Student: The target is a YugN-like family protein from Bacillales.

Target sequence: MKIENTGFENERVELSRLTDIMEDLGFDLAGQWDYERVTFDRKFETKEGTFYLRLQGYAVEGDIGGSHAIINLMTPLLGKHYYPHGVEYGEGETFPSNIVSTSTSLLKQAKERMDSIK

Starting minibinder: SREERRKAFLAEFRKRNQPIFEEIAARVVEFFGKDMSEAEIRERAESQLIYHNFPQDEESLAAMENAIRRAIAQ

Folding the sequences together gives this model.
């Protein structure tokens, strides 16, 4: 599920600043790094299942493994984990209302912090 | 150029990881069955690229969709 209207799509931010903000909000930098893409995940373990809030971006200046990178952010995603095949992010997935509201709140906090460093 | 570097990276990524795409596609078909519509195939392919933190460009999505179609045909 795409989380629309968060102000993240095409927002640009320096990677080290982005990383600090997202880690402070409980996101982890996901694996499979390459020189152009970055992914942050926030896991929710609940009685109704395991869910992931994902924020992705790609470098428009510099490289992820270098000393400096400017990241263009993509629309955040919410997904549900299914054993054994993985996480489903499609629009056909349904989510508990508290997971959606918590995710929206975290994204608003992240957006406010990104705006304050401009 | 950055665009040329990205295009070359993505082409090489798909070439090197095609066996993994086929493996993933087989698991998708095992779980969802062979009756998926084209819209469902696209949705599941996109979710797998996201889940595995793979490139999500149009060519990678098409490659995953085609891997799922091949697994359905088997």
């Amino acid at each position: 599920m795409k989380i629309e209207n968060t102000g993240f799509e095409n927002e640009r931010v320096e990677l080290s600043r982005l990383t600090d903000i997202m880690e402070d909000l409980g996101f982890d930098l996901a694996g499979q790094w390459d020189y152009e893409r970055v992914t942050f995940d926030r896991k929710f373990e609940t009685k109704e299942g395991t869910f992931y809030l994902r924020l992705q971006g790609y470098a428009v200046e510099g490289d992820i493994g270098g000393s400096h990178a400017i990241i263009n952010l993509m629309t955040p995603l919410l997904g549900k984990h299914y054993y054994p095949h993985g996480v489903e992010y499609g629009e056909g997935e349904t989510f508990p209302s508290n997971i959606v509201s918590t995710s929206t709140s975290l994204l608003k906090q992240a957006k406010e912090r990104m705006d304050s460093i401009k | 150029s950055r665009e040329e570097r990205r295009k070359a990276f993505l082409a090489e990524f798909r070439k090197r990881n095609q066996p993994i795409f086929e493996e993933i596609a087989a698991r998708v078909v095992e779980f969802f069955g062979k009756d998926m519509s084209e819209a469902e195939i696209r949705e599941r392919a996109e979710s797998q690229l996201i889940y595995h933190n793979f490139p999500q460009d149009e060519e990678s999505l098409a490659a995953m969709e085609n891997a799922i179609r091949r697994a359905i045909a088997q």

Tutor: Every structure and binding effect discussed here is predicted rather than measured.

Student: The first trial makes binder mutations R44H, Y51M and P55D. How does it rank against the start in predicted binding?

Tutor: Below it. Neither design settles into a reliable pose, so contacts cannot explain why. The start remains our baseline.

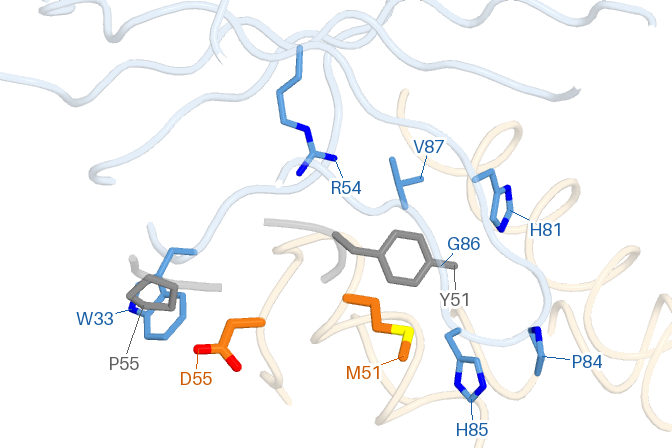
Y51M and P55D near target R54, H85 and V87, with old side chains gray, new ones orange and target residues blue. The close-ups each come from a single predicted structure, whose polar contacts are dashed; some don't hold up in repeat predictions, and the text doesn't count them.

Student: Do Y51D and N53T make the binder stickier?

Tutor: No, less sticky, as predicted. The second helix loses an aromatic ring and the following loop changes too, but their placement on the target is uncertain.

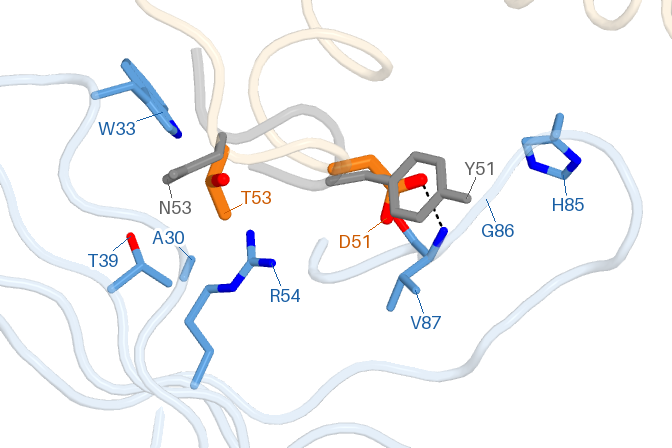
Y51D and N53T with target T39, R54 and V87.

Student: What is the predicted effect of R5H?

Tutor: None. This first-helix mutation ranks about level, still without a trustworthy pose, so we keep the baseline.

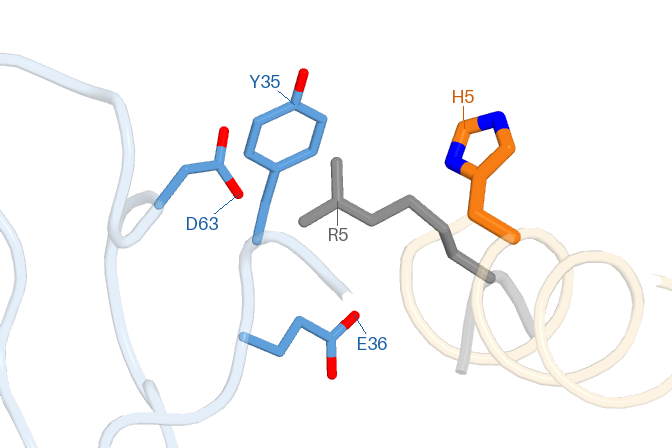
R5H with target Y35, E36 and D63.

Student: Where does Q48F rank?

Tutor: Below the baseline in predicted binding. An aromatic ring here on the second helix brings no clear docking arrangement.

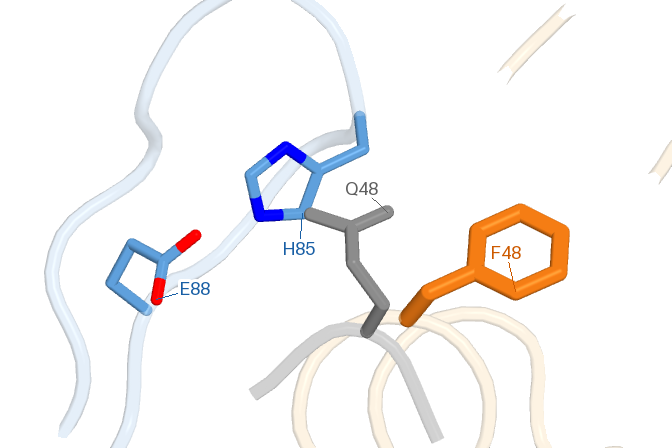
Q48F with target H85 and E88.

Student: Are F13H and N53T expected to add stickiness?

Tutor: No, they reduce it. With the pose unresolved, neither the first-helix mutation nor the loop mutation can be singled out.

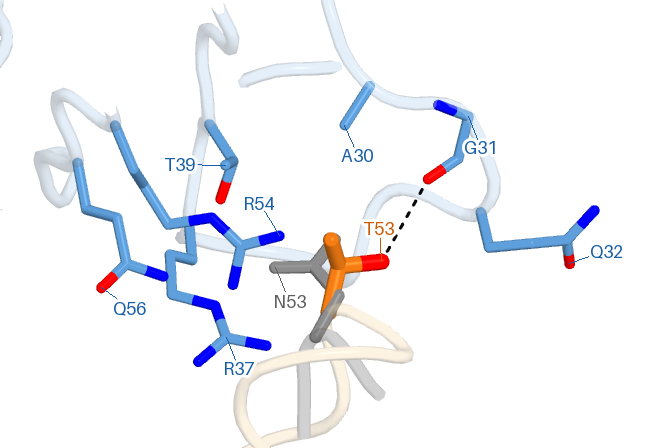
N53T with target R37, T39 and R54.

Student: A verdict on R44K with S47A?

Tutor: Decline, by prediction. The second helix keeps its charge and loses a hydroxyl, but there are no dependable contacts to interpret.

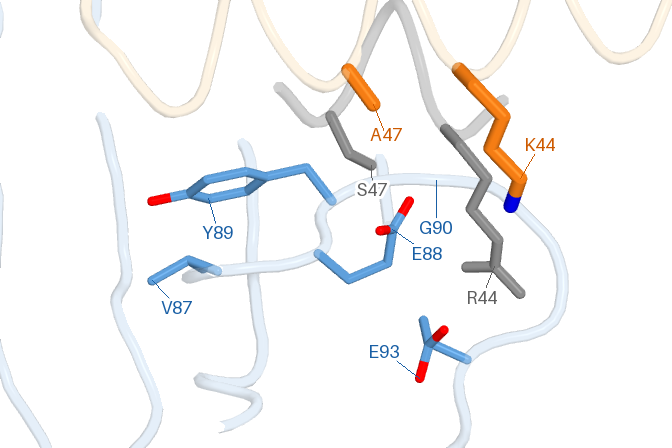
R44K and S47A with target E88, Y89 and E93.

Student: How does R6A compare?

Tutor: Its computed binding falls below the baseline. The first helix loses a positive charge, with any partner still uncertain.

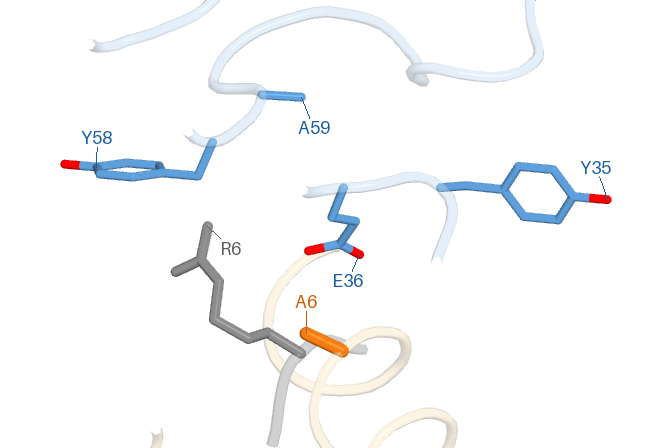
R6A with target Y35 and E36.

Student: Does R6D with I50T make it stickier?

Tutor: No, less sticky in the prediction. One reverses a charge and the other shrinks a hydrophobic side chain, but no convincing pose separates their effects.

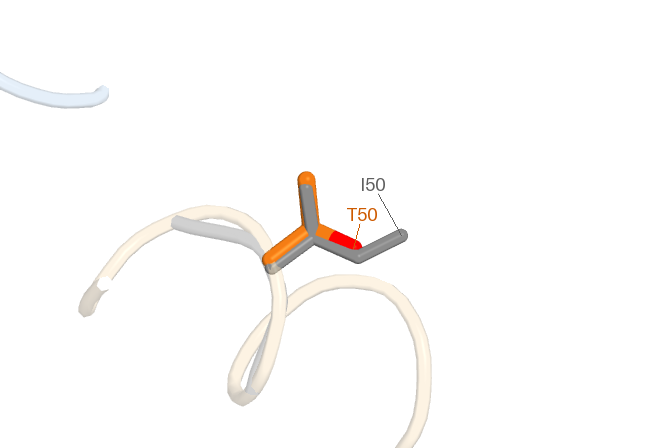
I50T, with the old binder laid onto the new pose and no target residue near enough to draw.

Student: How would you sum up Q48R with N53D?

Tutor: Improvement, predicted to be large, and a well-defined pose appears. Binder R48 lies against target H85, hydrogen-bonds to it and to the backbone of H85 and V87, and forms a salt bridge with E88. Binder D53 makes a salt bridge and a backbone hydrogen bond with target R37, and hydrogen-bonds to T39. Each new charge meets its opposite, which plausibly anchors the binder, though they share the credit. Both enter the baseline.

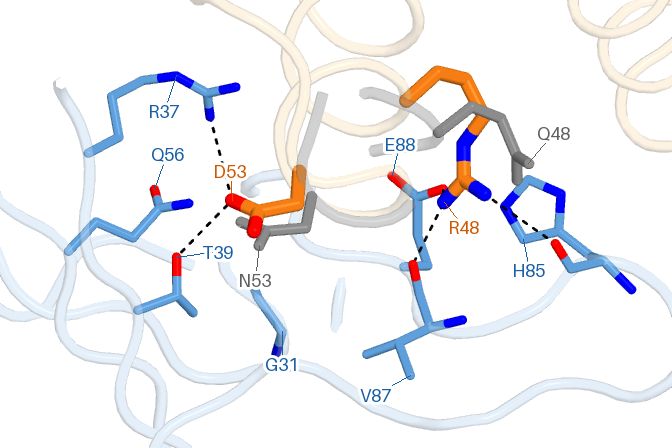
Q48R and N53D with target R37, T39, H85, V87 and E88.

Student: Where does R48N rank against this new baseline?

Tutor: Far below in predicted binding, and the pose becomes unreliable. Asparagine can hydrogen-bond, but it is short and neutral, so it probably cannot span target H85, V87 and E88 as arginine does.

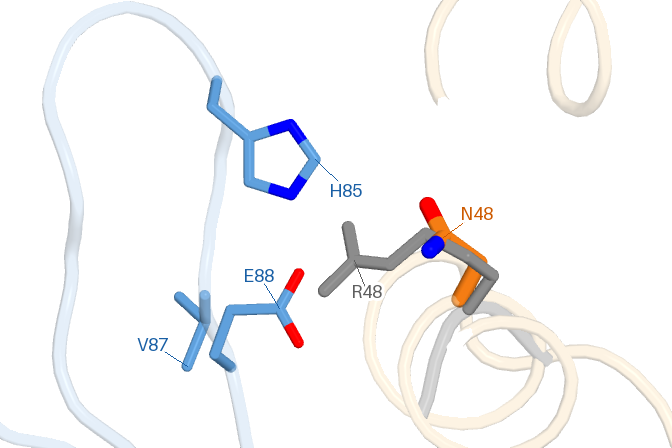
R48N with target H85, V87 and E88.

Student: Do F9H, F54Y and Q56D make the binder stickier?

Tutor: No, the prediction is less sticky. Binder H9 keeps the contact with target D34 and adds Y35, while Y54 retains the backbone hydrogen bond to target R37. Binder D56 trades a hydrogen bond with the target's Q56 for a salt bridge with R37.

Meanwhile, binder D53 loses its bonds to R37, binder R2 loses its salt bridge to target D63, and binder E43 approaches the like-charged target E88. The aspartates may compete for R37, but no mutation is isolated.

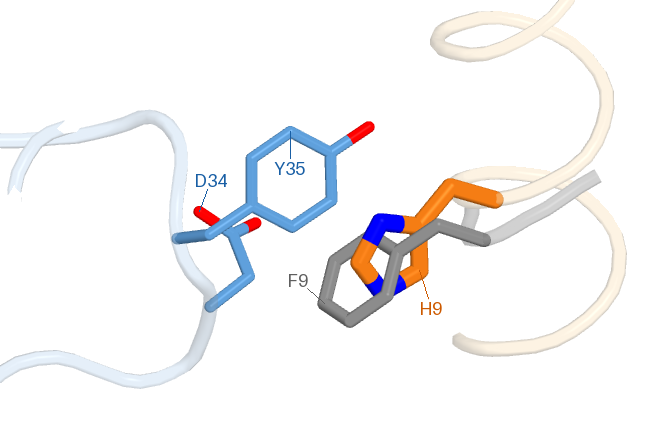
F9H with target D34 and Y35.

Student: Your word for R48I with D53L?

Tutor: Decline, a steep predicted one, leaving no reliable pose. These hydrophobic side chains cannot replace the salt bridges to target E88 and R37. Given R48N, losing the arginine might be enough.

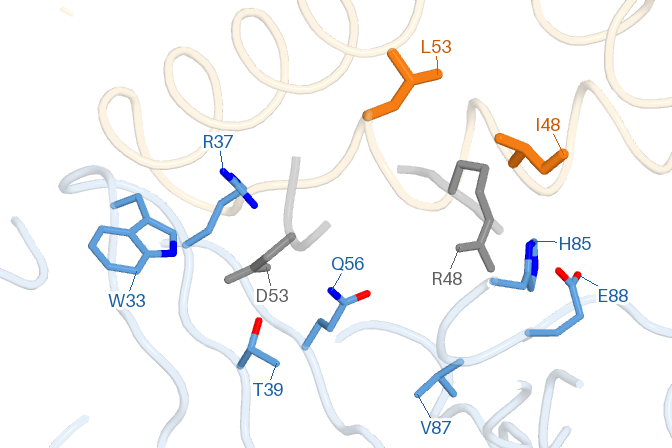
R48I and D53L laid onto the baseline pose, with target R37, T39, H85 and E88.

Student: How does F32Y with R48Y rank?

Tutor: Far below the baseline, as modelled, with docking again uncertain. Both original residues rest against target H85. Tyrosine offers a ring but no positive charge for target E88, and the effect of F32Y cannot be separated out.

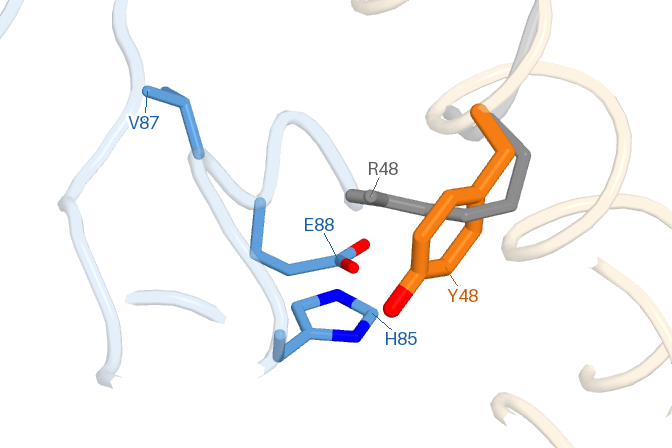
R48Y laid onto the baseline pose, with target H85, V87 and E88.

Student: Is R5F stickier?

Tutor: No, it is predicted to be far less sticky, and loses the defined pose. Binder R5 forms salt bridges with target E36 and D63, which phenylalanine cannot. R5H may have made little difference because that earlier design had no settled interface to disrupt.

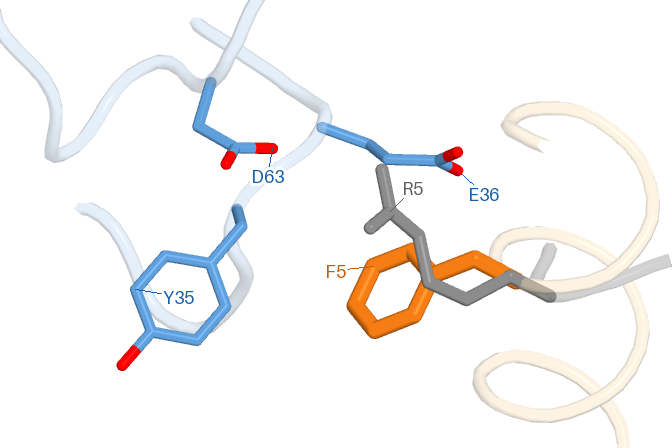
R5F with target Y35, E36 and D63.

Student: And F32K?

Tutor: Decline, large in the prediction, with no dependable pose. Binder F32, on the first helix, packs against target H85. A flexible, charged lysine probably replaces that flat surface poorly.

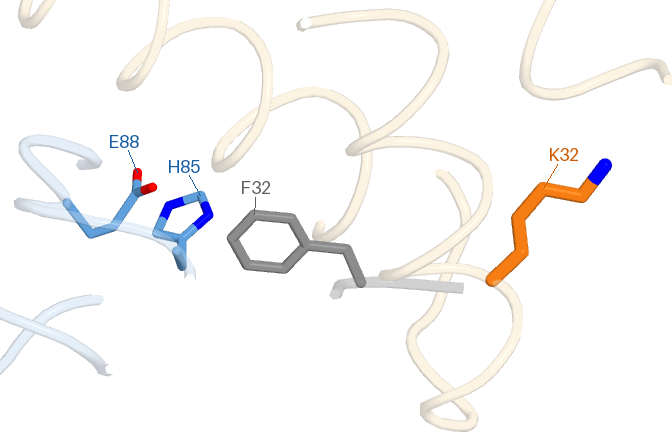
F32K laid onto the baseline pose, with target H85 and E88.

Student: Where does Y51D alone rank?

Tutor: Above the baseline in predicted binding, so it carries forward. Binder Y51 touches target G86, V87 and Y89. Aspartate gives up Y89 but adds a hydrogen bond to the V87 backbone, suggesting that a small acceptor suits this strand.

Elsewhere, binder R2 gains packing and a hydrogen bond with target A59, binder S47 shifts from target Y89 to E88, and binder R48 loses its bond to the H85 backbone. Y51D fared worse earlier, but that was alongside N53T and without R48.

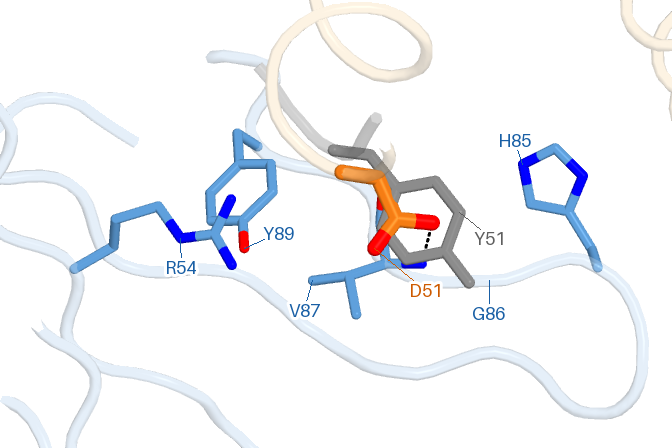
Y51D with target G86, V87 and Y89.

Student: Do F13H, H52R and D53T make it stickier?

Tutor: Yes, stickier by prediction, and all three join the baseline. Binder positions 13 and 52 make no steady target contact before or after. T53 keeps the backbone hydrogen bond to target R37 but loses the salt bridge and the bond to T39. These contacts do not explain the gain, though they show that this background can do without an acid at 53.

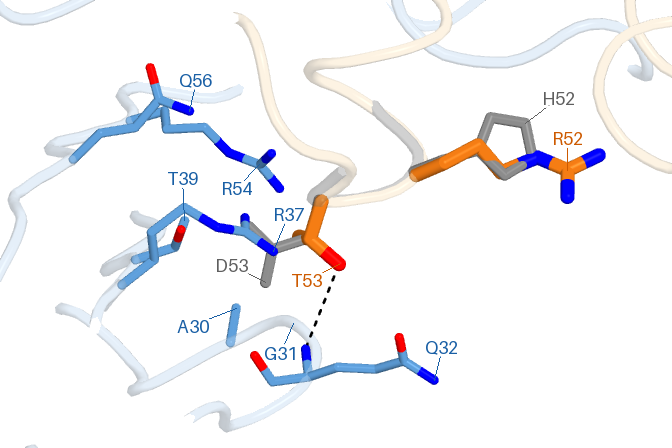
H52R and D53T with target R37, T39 and R54.

Student: What is the verdict on D51Y?

Tutor: Decline, predicted to be large. Tyrosine packs against target G86 and V87 but loses the hydrogen bond to the V87 backbone, and binder S47 stops packing against target E88. This supports the inference that the hydrogen bond is worth more here than a bulky ring. D51 stays.

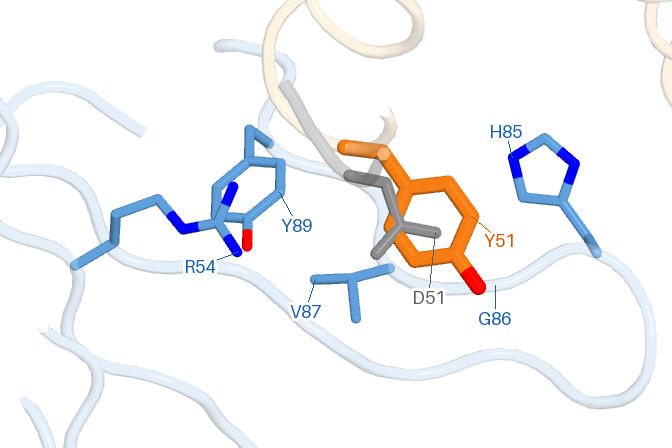
D51Y with target G86, V87 and Y89.

Student: Which design is best overall?

Tutor: The one carrying F13H, Q48R, Y51D, H52R and, relative to the start, N53T. It has a confidently modelled interface and is predicted to bind far better than the start.

Final sequence: SREERRKAFLAEHRKRNQPIFEEIAARVVEFFGKDMSEAEIRERAESRLIDRTFPQDEESLAAMENAIRRAIAQ

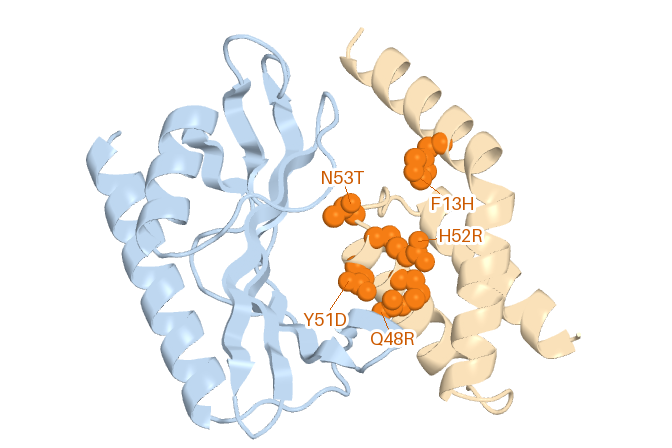
The final complex, with the target pale blue, the binder pale orange and side chains that differ from the start as orange spheres.

Student: So what does this target want from a binder?

Tutor: The predictions favor gripping the target's H85 to Y89 stretch with a long, positive arginine at binder position 48, a small hydrogen-bond acceptor such as aspartate at 51, and phenylalanine at 32. They also favor arginine at 5, facing target D63. Single mutations support each of these.

Other modelled contacts are less directly tested. Binder R2, R6 and R44 pair with target D63, E36 and E88/E93, respectively. Binder F31 packs against target Y82 and H85, binder I50 against target R54, L77 and Y89, and binder S47 hydrogen-bonds to target E88. Binder position 53 holds target R37 through a backbone hydrogen bond, with either aspartate or threonine.

The predictions argue against neutral replacements at 48, phenylalanine at 5, lysine at 32 and tyrosine at 51. More tentatively, they discourage crowding acidic side chains around target R37.